The target is a DUF3841 domain-containing protein from Eubacteriales, possibly one domain of a longer chain. Its binding site combines helices and loops, with acidic, aromatic and aliphatic side chains. The binder is a 63-residue, three-helix miniprotein. All structures here are modeled, so every binding effect is a prediction, not a measurement.

Target sequence: MRLWTIQDKAAYDDLCEKGVLHCDAALAGWLKDDLFRKSYDWLVGEMKGRVGEPPQGVEYPVWAWYLLLGKNVKPDLRRVEFRNYVGEHYVIEAEIPDEKILLSDEEYWHLVLNDSYFSDAPEDDDEAEELADKWFAGLPAQEQEQVKRESWKKVFDKACCPWTFVQATFWELRKEQIVSVRKFYGKAKPIEL

Starting binder, the first lead: SRLRRVAEEVLERLASLGLSDLEGIEALARENARFIQKVLGLPEEEFDVADFVKSVIEGAKRQ

Here is the predicted structure of the unmutated complex.
């Protein structure tokens, strides 16, 4: 599959120096937060069962775009979705073997990130959604966790999701897989604390 | 819609974060801010991601 991953300067320099890019969990602040760690650990478990075990020393995948507005095209950096970058970044186009990739709906991935139940209710039926959420809330707590984690698998199924913005996860990006690289400077303002 | 409901739930969850969540708050707020903006149809002029993330962090400091 043809994919696009956006990486900061440090990650790109590491790829150039070592010939390989892996997700560095020690530098990924979001993996230190208990709120996100559960969701990412769940995804890692699904990846192991679906695309195989990671290389030794790799815990978390690389993330890339597969579909943008339903099309296999590079990111348009003028669009609002790509205006949150601060400083020097690189759009890396790569060809990754299909069998190494897990695809998921990027929008509905936010259900998983936010520890939410993914019901079978029709997309635009708020009443059905409310009934499903009430049913879910009525389950015993231990059953809630099992039912919720099972419901999350729908993010991998294009029949269950809009499949308009589709992300890809895979264990490693090798330099030989790179098709093109574009440097850009993200114009988002850094957060002052 | 379901995505709209998720975006509203994310807003509520972000508003409830406290000091114990500070290390993850920026990443959580950044990841969800673009999702929220897109799903709710907020123009860039009406929704500044950096200001939103800052407001989440300041809210958590007060709790």
């Amino acid at each position: 599959m043809r994919l696009w991953t956006i990486q900061d300067k440090a990650a790109y320099d590491d790829l150039c120096e070592k010939g390989v890019l892996h997700c560095d969990a020690a530098l990924a602040g979001w993996l230190k937060d208990d709120l996100f760690r559960k969701s990412y650990d769940w995804l890692v478990g699904e990846m192991k069962g679906r695309v195989g075990e990671p290389p030794q020393g790799v815990e978390y995948p690389v993330w890339a775009w597969y579909l943008l507005l339903g099309k296999n095209v590079k990111p348009d950096l003028r669009r609002v979705e790509f205006r949150n970058y601060v400083g020097e970044h690189y759009v890396i186009e790569a060809e990754i073997p299909d069998e190494k990739i897990l695809l998921s709906d990027e929008e509905y991935w936010h259900l998983v990130l936010n520890d939410s139940y993914f019901s079978d209710a029709p997309e635009d039926d708020d009443e059905a959604e409310e009934l499903a959420d009430k049913w879910f809330a009525g389950l015993p707590a231990q059953e809630q966790e099992q039912v919720k984690r099972e419901s999350w698998k729908k993010v991998f199924d294009k029949a269950c999701c809009p499949w308009t913005f589709v992300q890809a996860t895979f264990w490693e990006l090798r330099k030989e897989q790179i098709v093109s690289v574009r440097k850009f400077y993200g114009k988002a303002k850094p957060i002052e604390l | 819609s379901r995505l709209r409901r998720v975006a509203e739930e994310v807003l509520e969850r972000l508003a409830s974060l406290g000091l114990s969540d500070l290390e993850g708050i920026e990443a959580l707020a950044r990841e969800n801010a673009r999702f929220i903006q897109k799903v709710l149809g907020l123009p860039e002029e009406e929704f500044d991601v950096a200001d939103f993330v800052k407001s989440v962090i300041e809210g958590a400091k007060r709790q």

Replaced residues always belong to the binder, and the partners they contact belong to the target.

Q: In helix 1, Leu3 rests against Glu107 and Tyr108, while Arg5 forms salt bridges with Glu129 and Asp133. What do L3W and R5K do?

A: Predicted binding is reduced. Trp3 adds a hydrogen bond to Glu123 and Lys5 keeps the bridges, but binder Arg2 stops packing against Glu129. The bulky indole may disturb its neighbor.

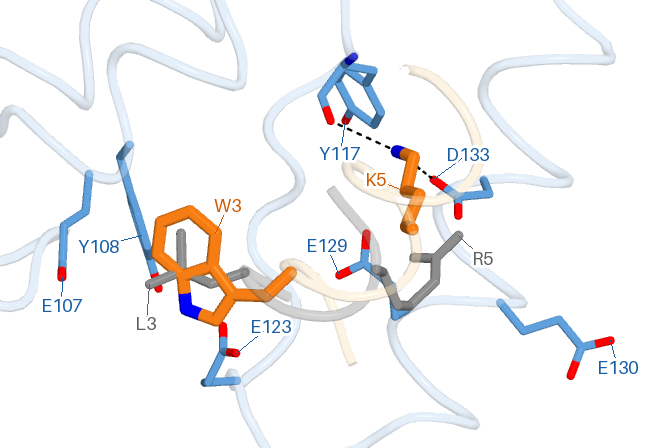
L3W and R5K near Tyr108, Glu123 and Glu129, with old side chains gray, new ones orange and target residues blue. Only one of the repeated predictions is pictured each time, with dashes for its possible hydrogen bonds; the discussion ignores those that don't recur across predictions.

Q: Asn32, in helix 2, only grazes Phe36 and His110. How does N32H fare?

A: Predicted binding is essentially unchanged, so the lead stays. His32 lies against Phe36, His110 and Leu113, but binder Arg2 loses its bridge to Glu123, perhaps offsetting the gain.

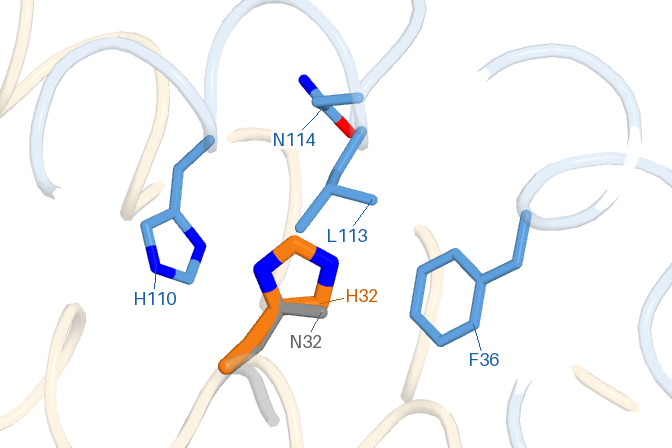
N32H beside Phe36, His110 and Leu113.

Q: Gly24 in helix 2 has no steady partner, and Lys54 in helix 3 brushes Glu192. What follows from G24K with K54R?

A: Predicted binding is greatly improved, and this becomes the current lead. Lys24 skims Asp33 and Leu35, Arg54 meets Ile191, and the binder shifts, bringing its Leu3 onto Leu111 and its Glu26 onto Leu193. The new seating may matter more than either side chain.

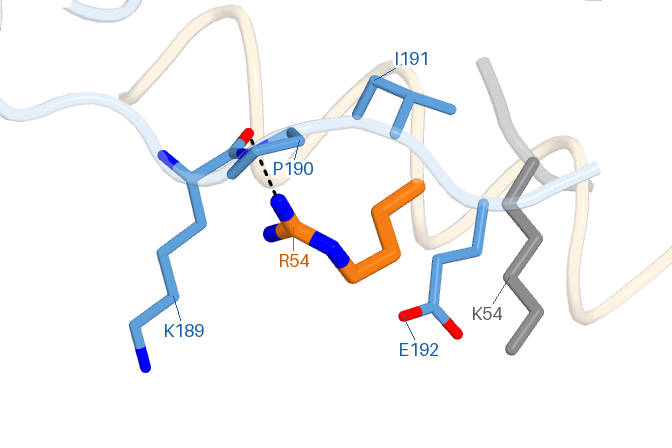
K54R near Ile191 and Glu192.

Q: Val10 in helix 1 touches Asn114, while loop residue Glu44 pairs with Arg79 and contacts Val80 and Arg83. What about V10Y and E44M?

A: This design has sharply reduced predicted binding. Tyr10 hydrogen-bonds to His110, but Met44 keeps only Val80, and binder Asn32 loses its bond to Asn114. Either the lost salt bridge or crowding by tyrosine could be responsible.

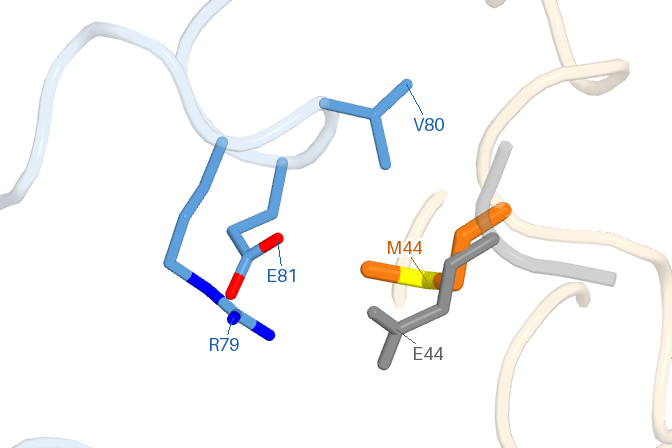
E44M beside Arg79, Val80 and Glu81.

Q: Leu3 now sits on Tyr108 and Leu111, and Glu26 in helix 2 on Ile191 and Leu193. What happens with L3W and E26K?

A: Predicted binding is much reduced. Trp3 again reaches Glu123, while Lys26 lets go of Leu193 and binder Lys38 loses its bridge to Glu106. The extra bond apparently cannot offset losses elsewhere.

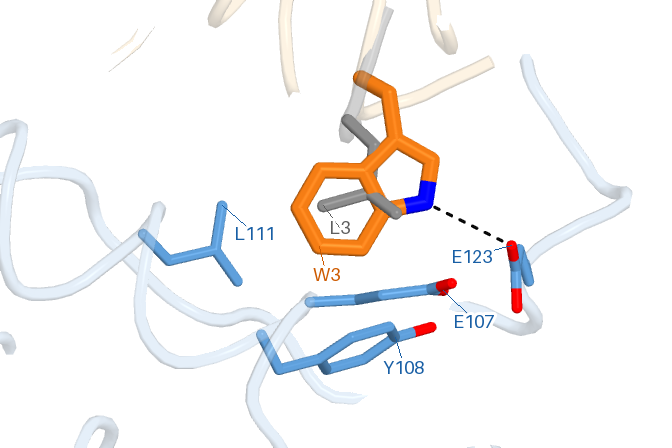
L3W among Glu107, Tyr108, Leu111 and Glu123.

Q: Ala27, in helix 2, makes only glancing contact with Leu35 and Phe36. What does A27H bring?

A: It improves predicted binding and is carried forward. His27 nestles against Trp30, Leu35 and Phe36 and hydrogen-bonds to Asp33. A ring with polar nitrogens probably suits this greasy patch with an acidic rim.

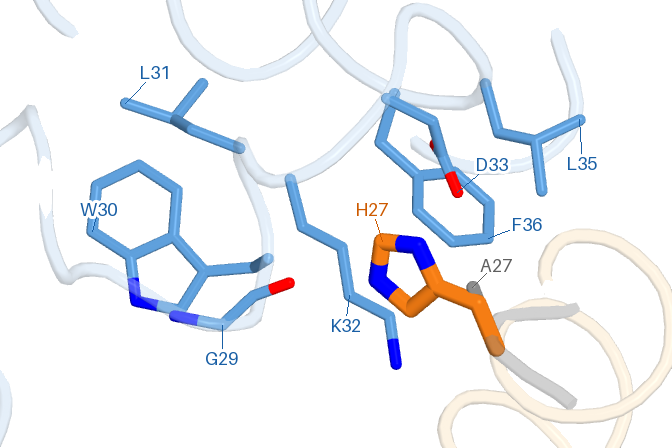
A27H with Trp30, Asp33, Leu35 and Phe36.

Q: Along helix 2, Asn32 hydrogen-bonds to Asn114, Arg34 lies on Val80 and pairs with Glu81, and Lys38 contacts Glu107 and Phe165. How do N32R, R34K and K38F compare?

A: Predicted binding is heavily reduced. Arg32 adds a bond to His110 and Phe38 reaches Leu69, but Lys34 loses both Val80 and the salt bridge. Helix 1 also gives up contacts with Leu111 and Asn114, suggesting a poorer overall fit.

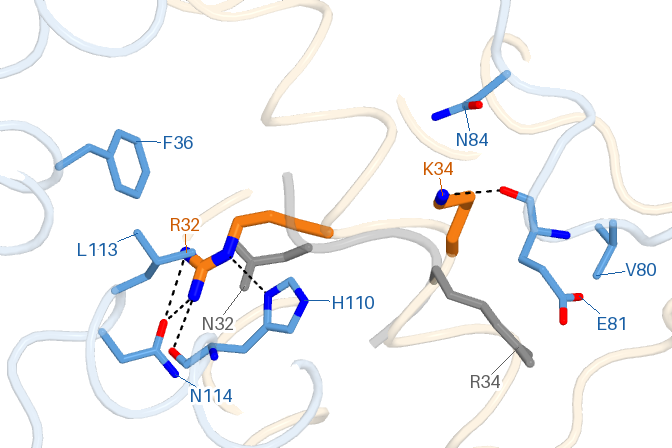
R34K and N32R near Val80, Glu81, His110 and Asn114.

Q: Arg2 in helix 1 lies against Phe118 and binds Ala121 and Glu123, Leu3 rests on Tyr108 and Leu111, and Glu23 touches Leu193. What comes of R2K, L3K and E23D?

A: Predicted binding is about the same, and none is kept. Lys2 preserves the Ala121 and Glu123 links, Lys3 trades Leu111 for a bridge to Glu107, and Asp23 nearly leaves Leu193. Lysine plausibly fits because this pocket is lined with acids.

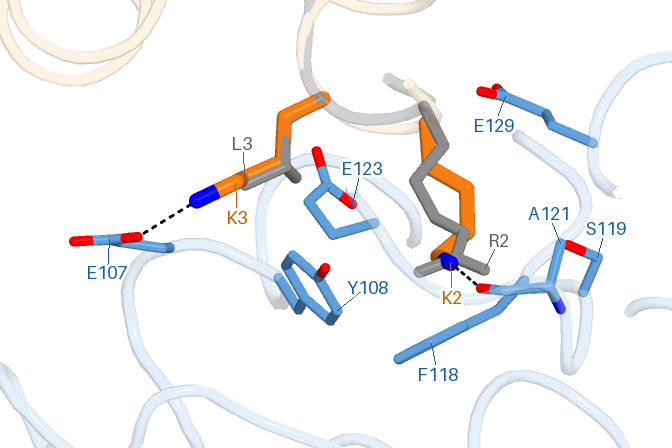
R2K and L3K around Glu107, Tyr108, Ala121 and Glu123.

Q: Glu26 leans on Ile191 and Leu193, and Arg34 on Val80 and Glu81. What is the effect of E26F with R34A?

A: The pair reduces predicted binding. Phe26 keeps both partners, whereas Ala34 loses Val80 and the salt bridge, although binder Lys38 now pairs with Glu81. Alanine may be too short to cover this loop.

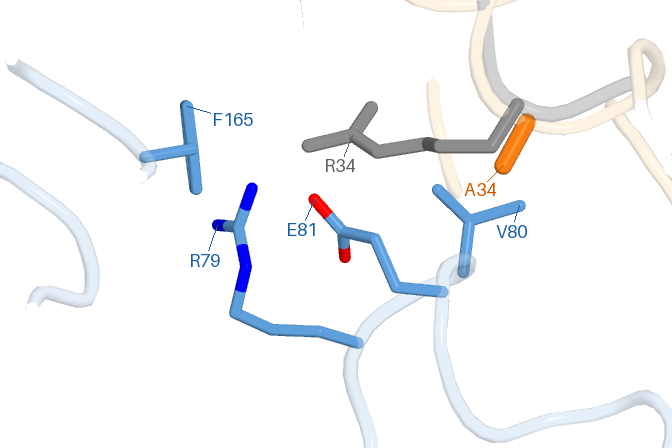
R34A facing Arg79, Val80 and Glu81.

Q: In helix 2, Arg30 hardly reaches Asn84 and Ile191, and Glu31 contacts Phe36 and His110; Val56 in helix 3 has no steady partner. What about R30L, E31A and V56A?

A: Predicted binding is improved, giving a new current lead. Leu30 and Ala31 both settle against target Trp30, while Ala56 stays off the interface. Removing charges beside an aromatic patch probably helps, though no replacement is tested alone.

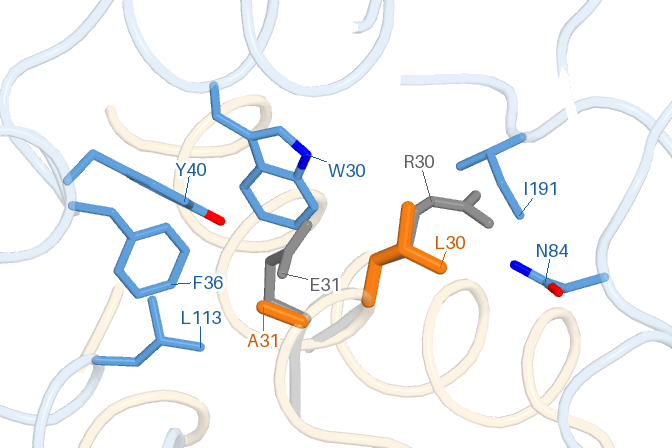
R30L and E31A near target Trp30 and Phe36.

Q: Glu26 still contacts Ile191 and Leu193, and Arg34 still contacts Val80 and Glu81. How do E26N and R34M fare?

A: Predicted binding is strongly reduced. Asn26 loses Leu193 and scarcely reaches Ile191, while Met34 keeps its packing but cannot form a salt bridge. Weaker contact with the target's tail may contribute.

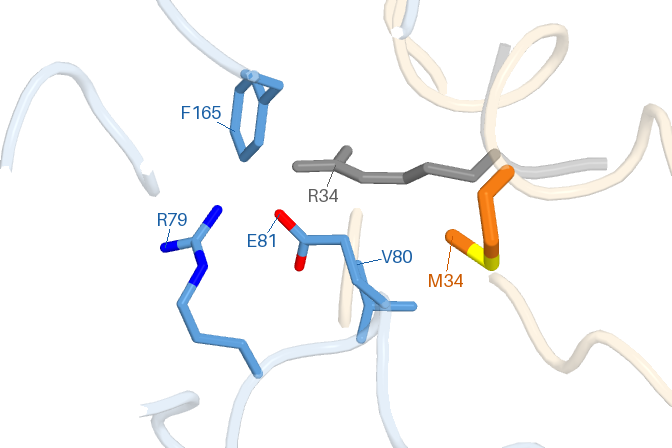
R34M beside Arg79, Val80 and Glu81.

Q: Arg2 now binds Ser119, Ala121 and Glu129, Leu30 touches target Trp30, and Asn32 bonds to Asn114. What do R2V, L30I and N32M do?

A: They reduce predicted binding severely, and the binder can no longer be placed reliably. With no contacts to read, one can only suspect Val2, which lacks the reach and charge shared by arginine and lysine.

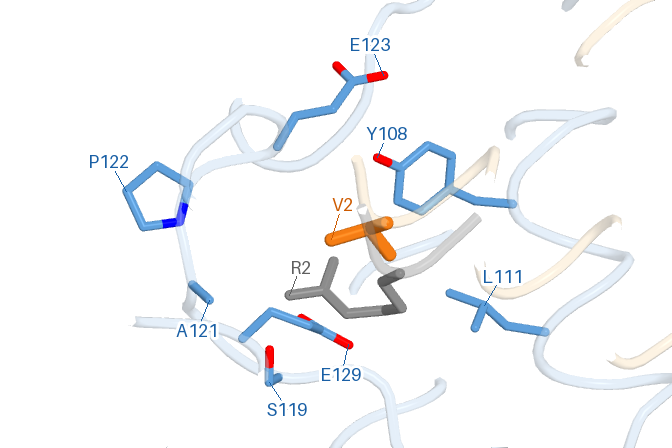
R2V near Ser119, Ala121, Glu123 and Glu129.

Q: Leu3 contacts Tyr108 and Leu111, loop residue Phe47 rests on Val80, and Arg54 only brushes Lys189, Pro190 and Ile191. What follows from L3I, F47L and R54F?

A: Again predicted binding is greatly reduced. Ile3 keeps its partners, but neither Leu47 nor Phe54 holds a steady contact, and binder Arg34 loses its bridge to Glu81. The hold on that loop probably loosens.

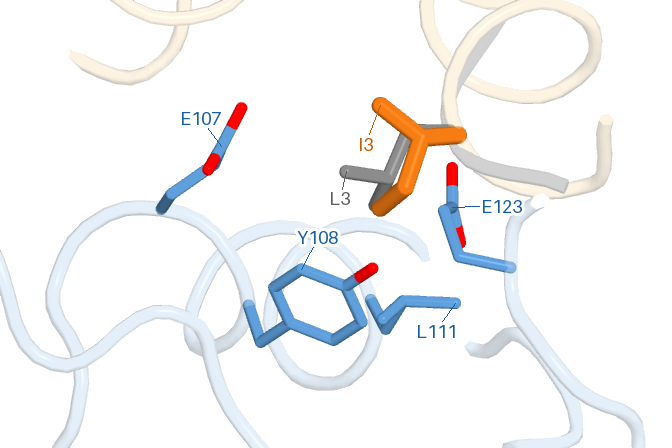
L3I beside Tyr108 and Leu111.

Q: Ser1, at the binder's tip, has a backbone hydrogen bond with Asp126. What does S1Y do?

A: Predicted binding is reduced. Tyr1 lies against Asp126 and Glu129, but that bond disappears, as does the backbone bond between binder Arg2 and Glu129. The ring seems a poor trade for these polar links.

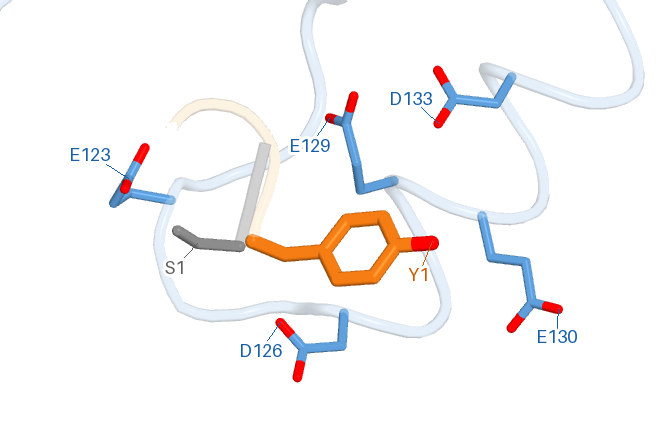
S1Y near Asp126 and Glu129.

Q: Val10 touches Asn114, Leu30 touches target Trp30, and Arg34 engages Val80 and Glu81. What happens with V10I, L30S and R34L?

A: Predicted binding is roughly unchanged, and the current lead stands. Ile10 keeps Asn114, Ser30 loses contact, and Leu34 still covers Val80 and Glu81, with binder Lys38 supplying the salt bridge. Neither Leu30 nor Arg34 therefore appears indispensable.

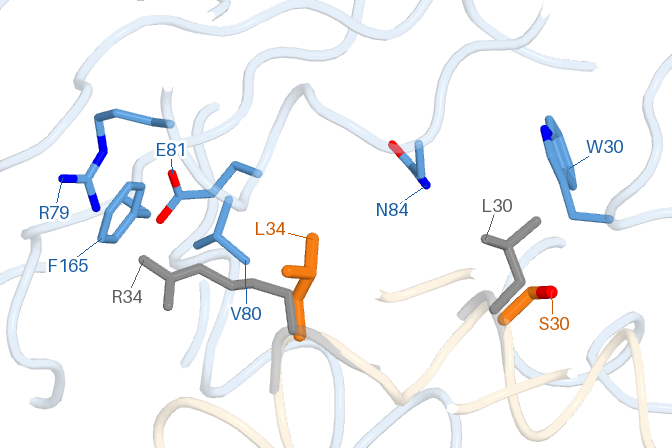
L30S and R34L near target Trp30, Val80 and Glu81.

The best design carries G24K, A27H, R30L, E31A, K54R and V56A. Its predicted binding is greatly improved over the start, and its interface is modeled with confidence.

Final binder: SRLRRVAEEVLERLASLGLSDLEKIEHLALANARFIQKVLGLPEEEFDVADFVRSAIEGAKRQ

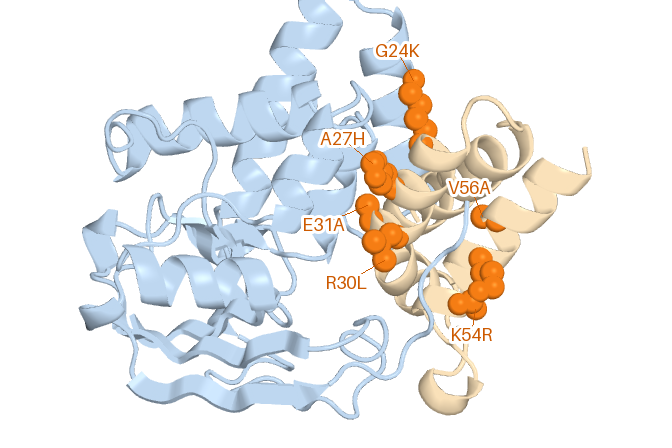
The final complex, with the target pale blue, the binder pale orange and changed side chains as orange spheres.

What does this target want? In binder helix 1, the predictions favor long, positive side chains at positions 2 and 5, facing the acids around Glu129, with serine at 1 and leucine or lysine at 3. In helix 2, they favor histidine at 27, the only gain traced to a single replacement, and uncharged residues at 30 and 31 beside target Trp30 and Phe36. Lys24 and Arg54 are favored as a pair.

The best models also keep binder Glu26 against Ile191 and Leu193, and binder Glu44 and Phe47 on the loop around Val80, where Arg34 or Lys38 pairs with Glu81. The predictions disfavor tyrosine at position 1. Less certainly, since these come in combinations, they argue against bulky aromatics at 3 and 10, valine at 2, and replacing Glu26, Glu44 or Phe47.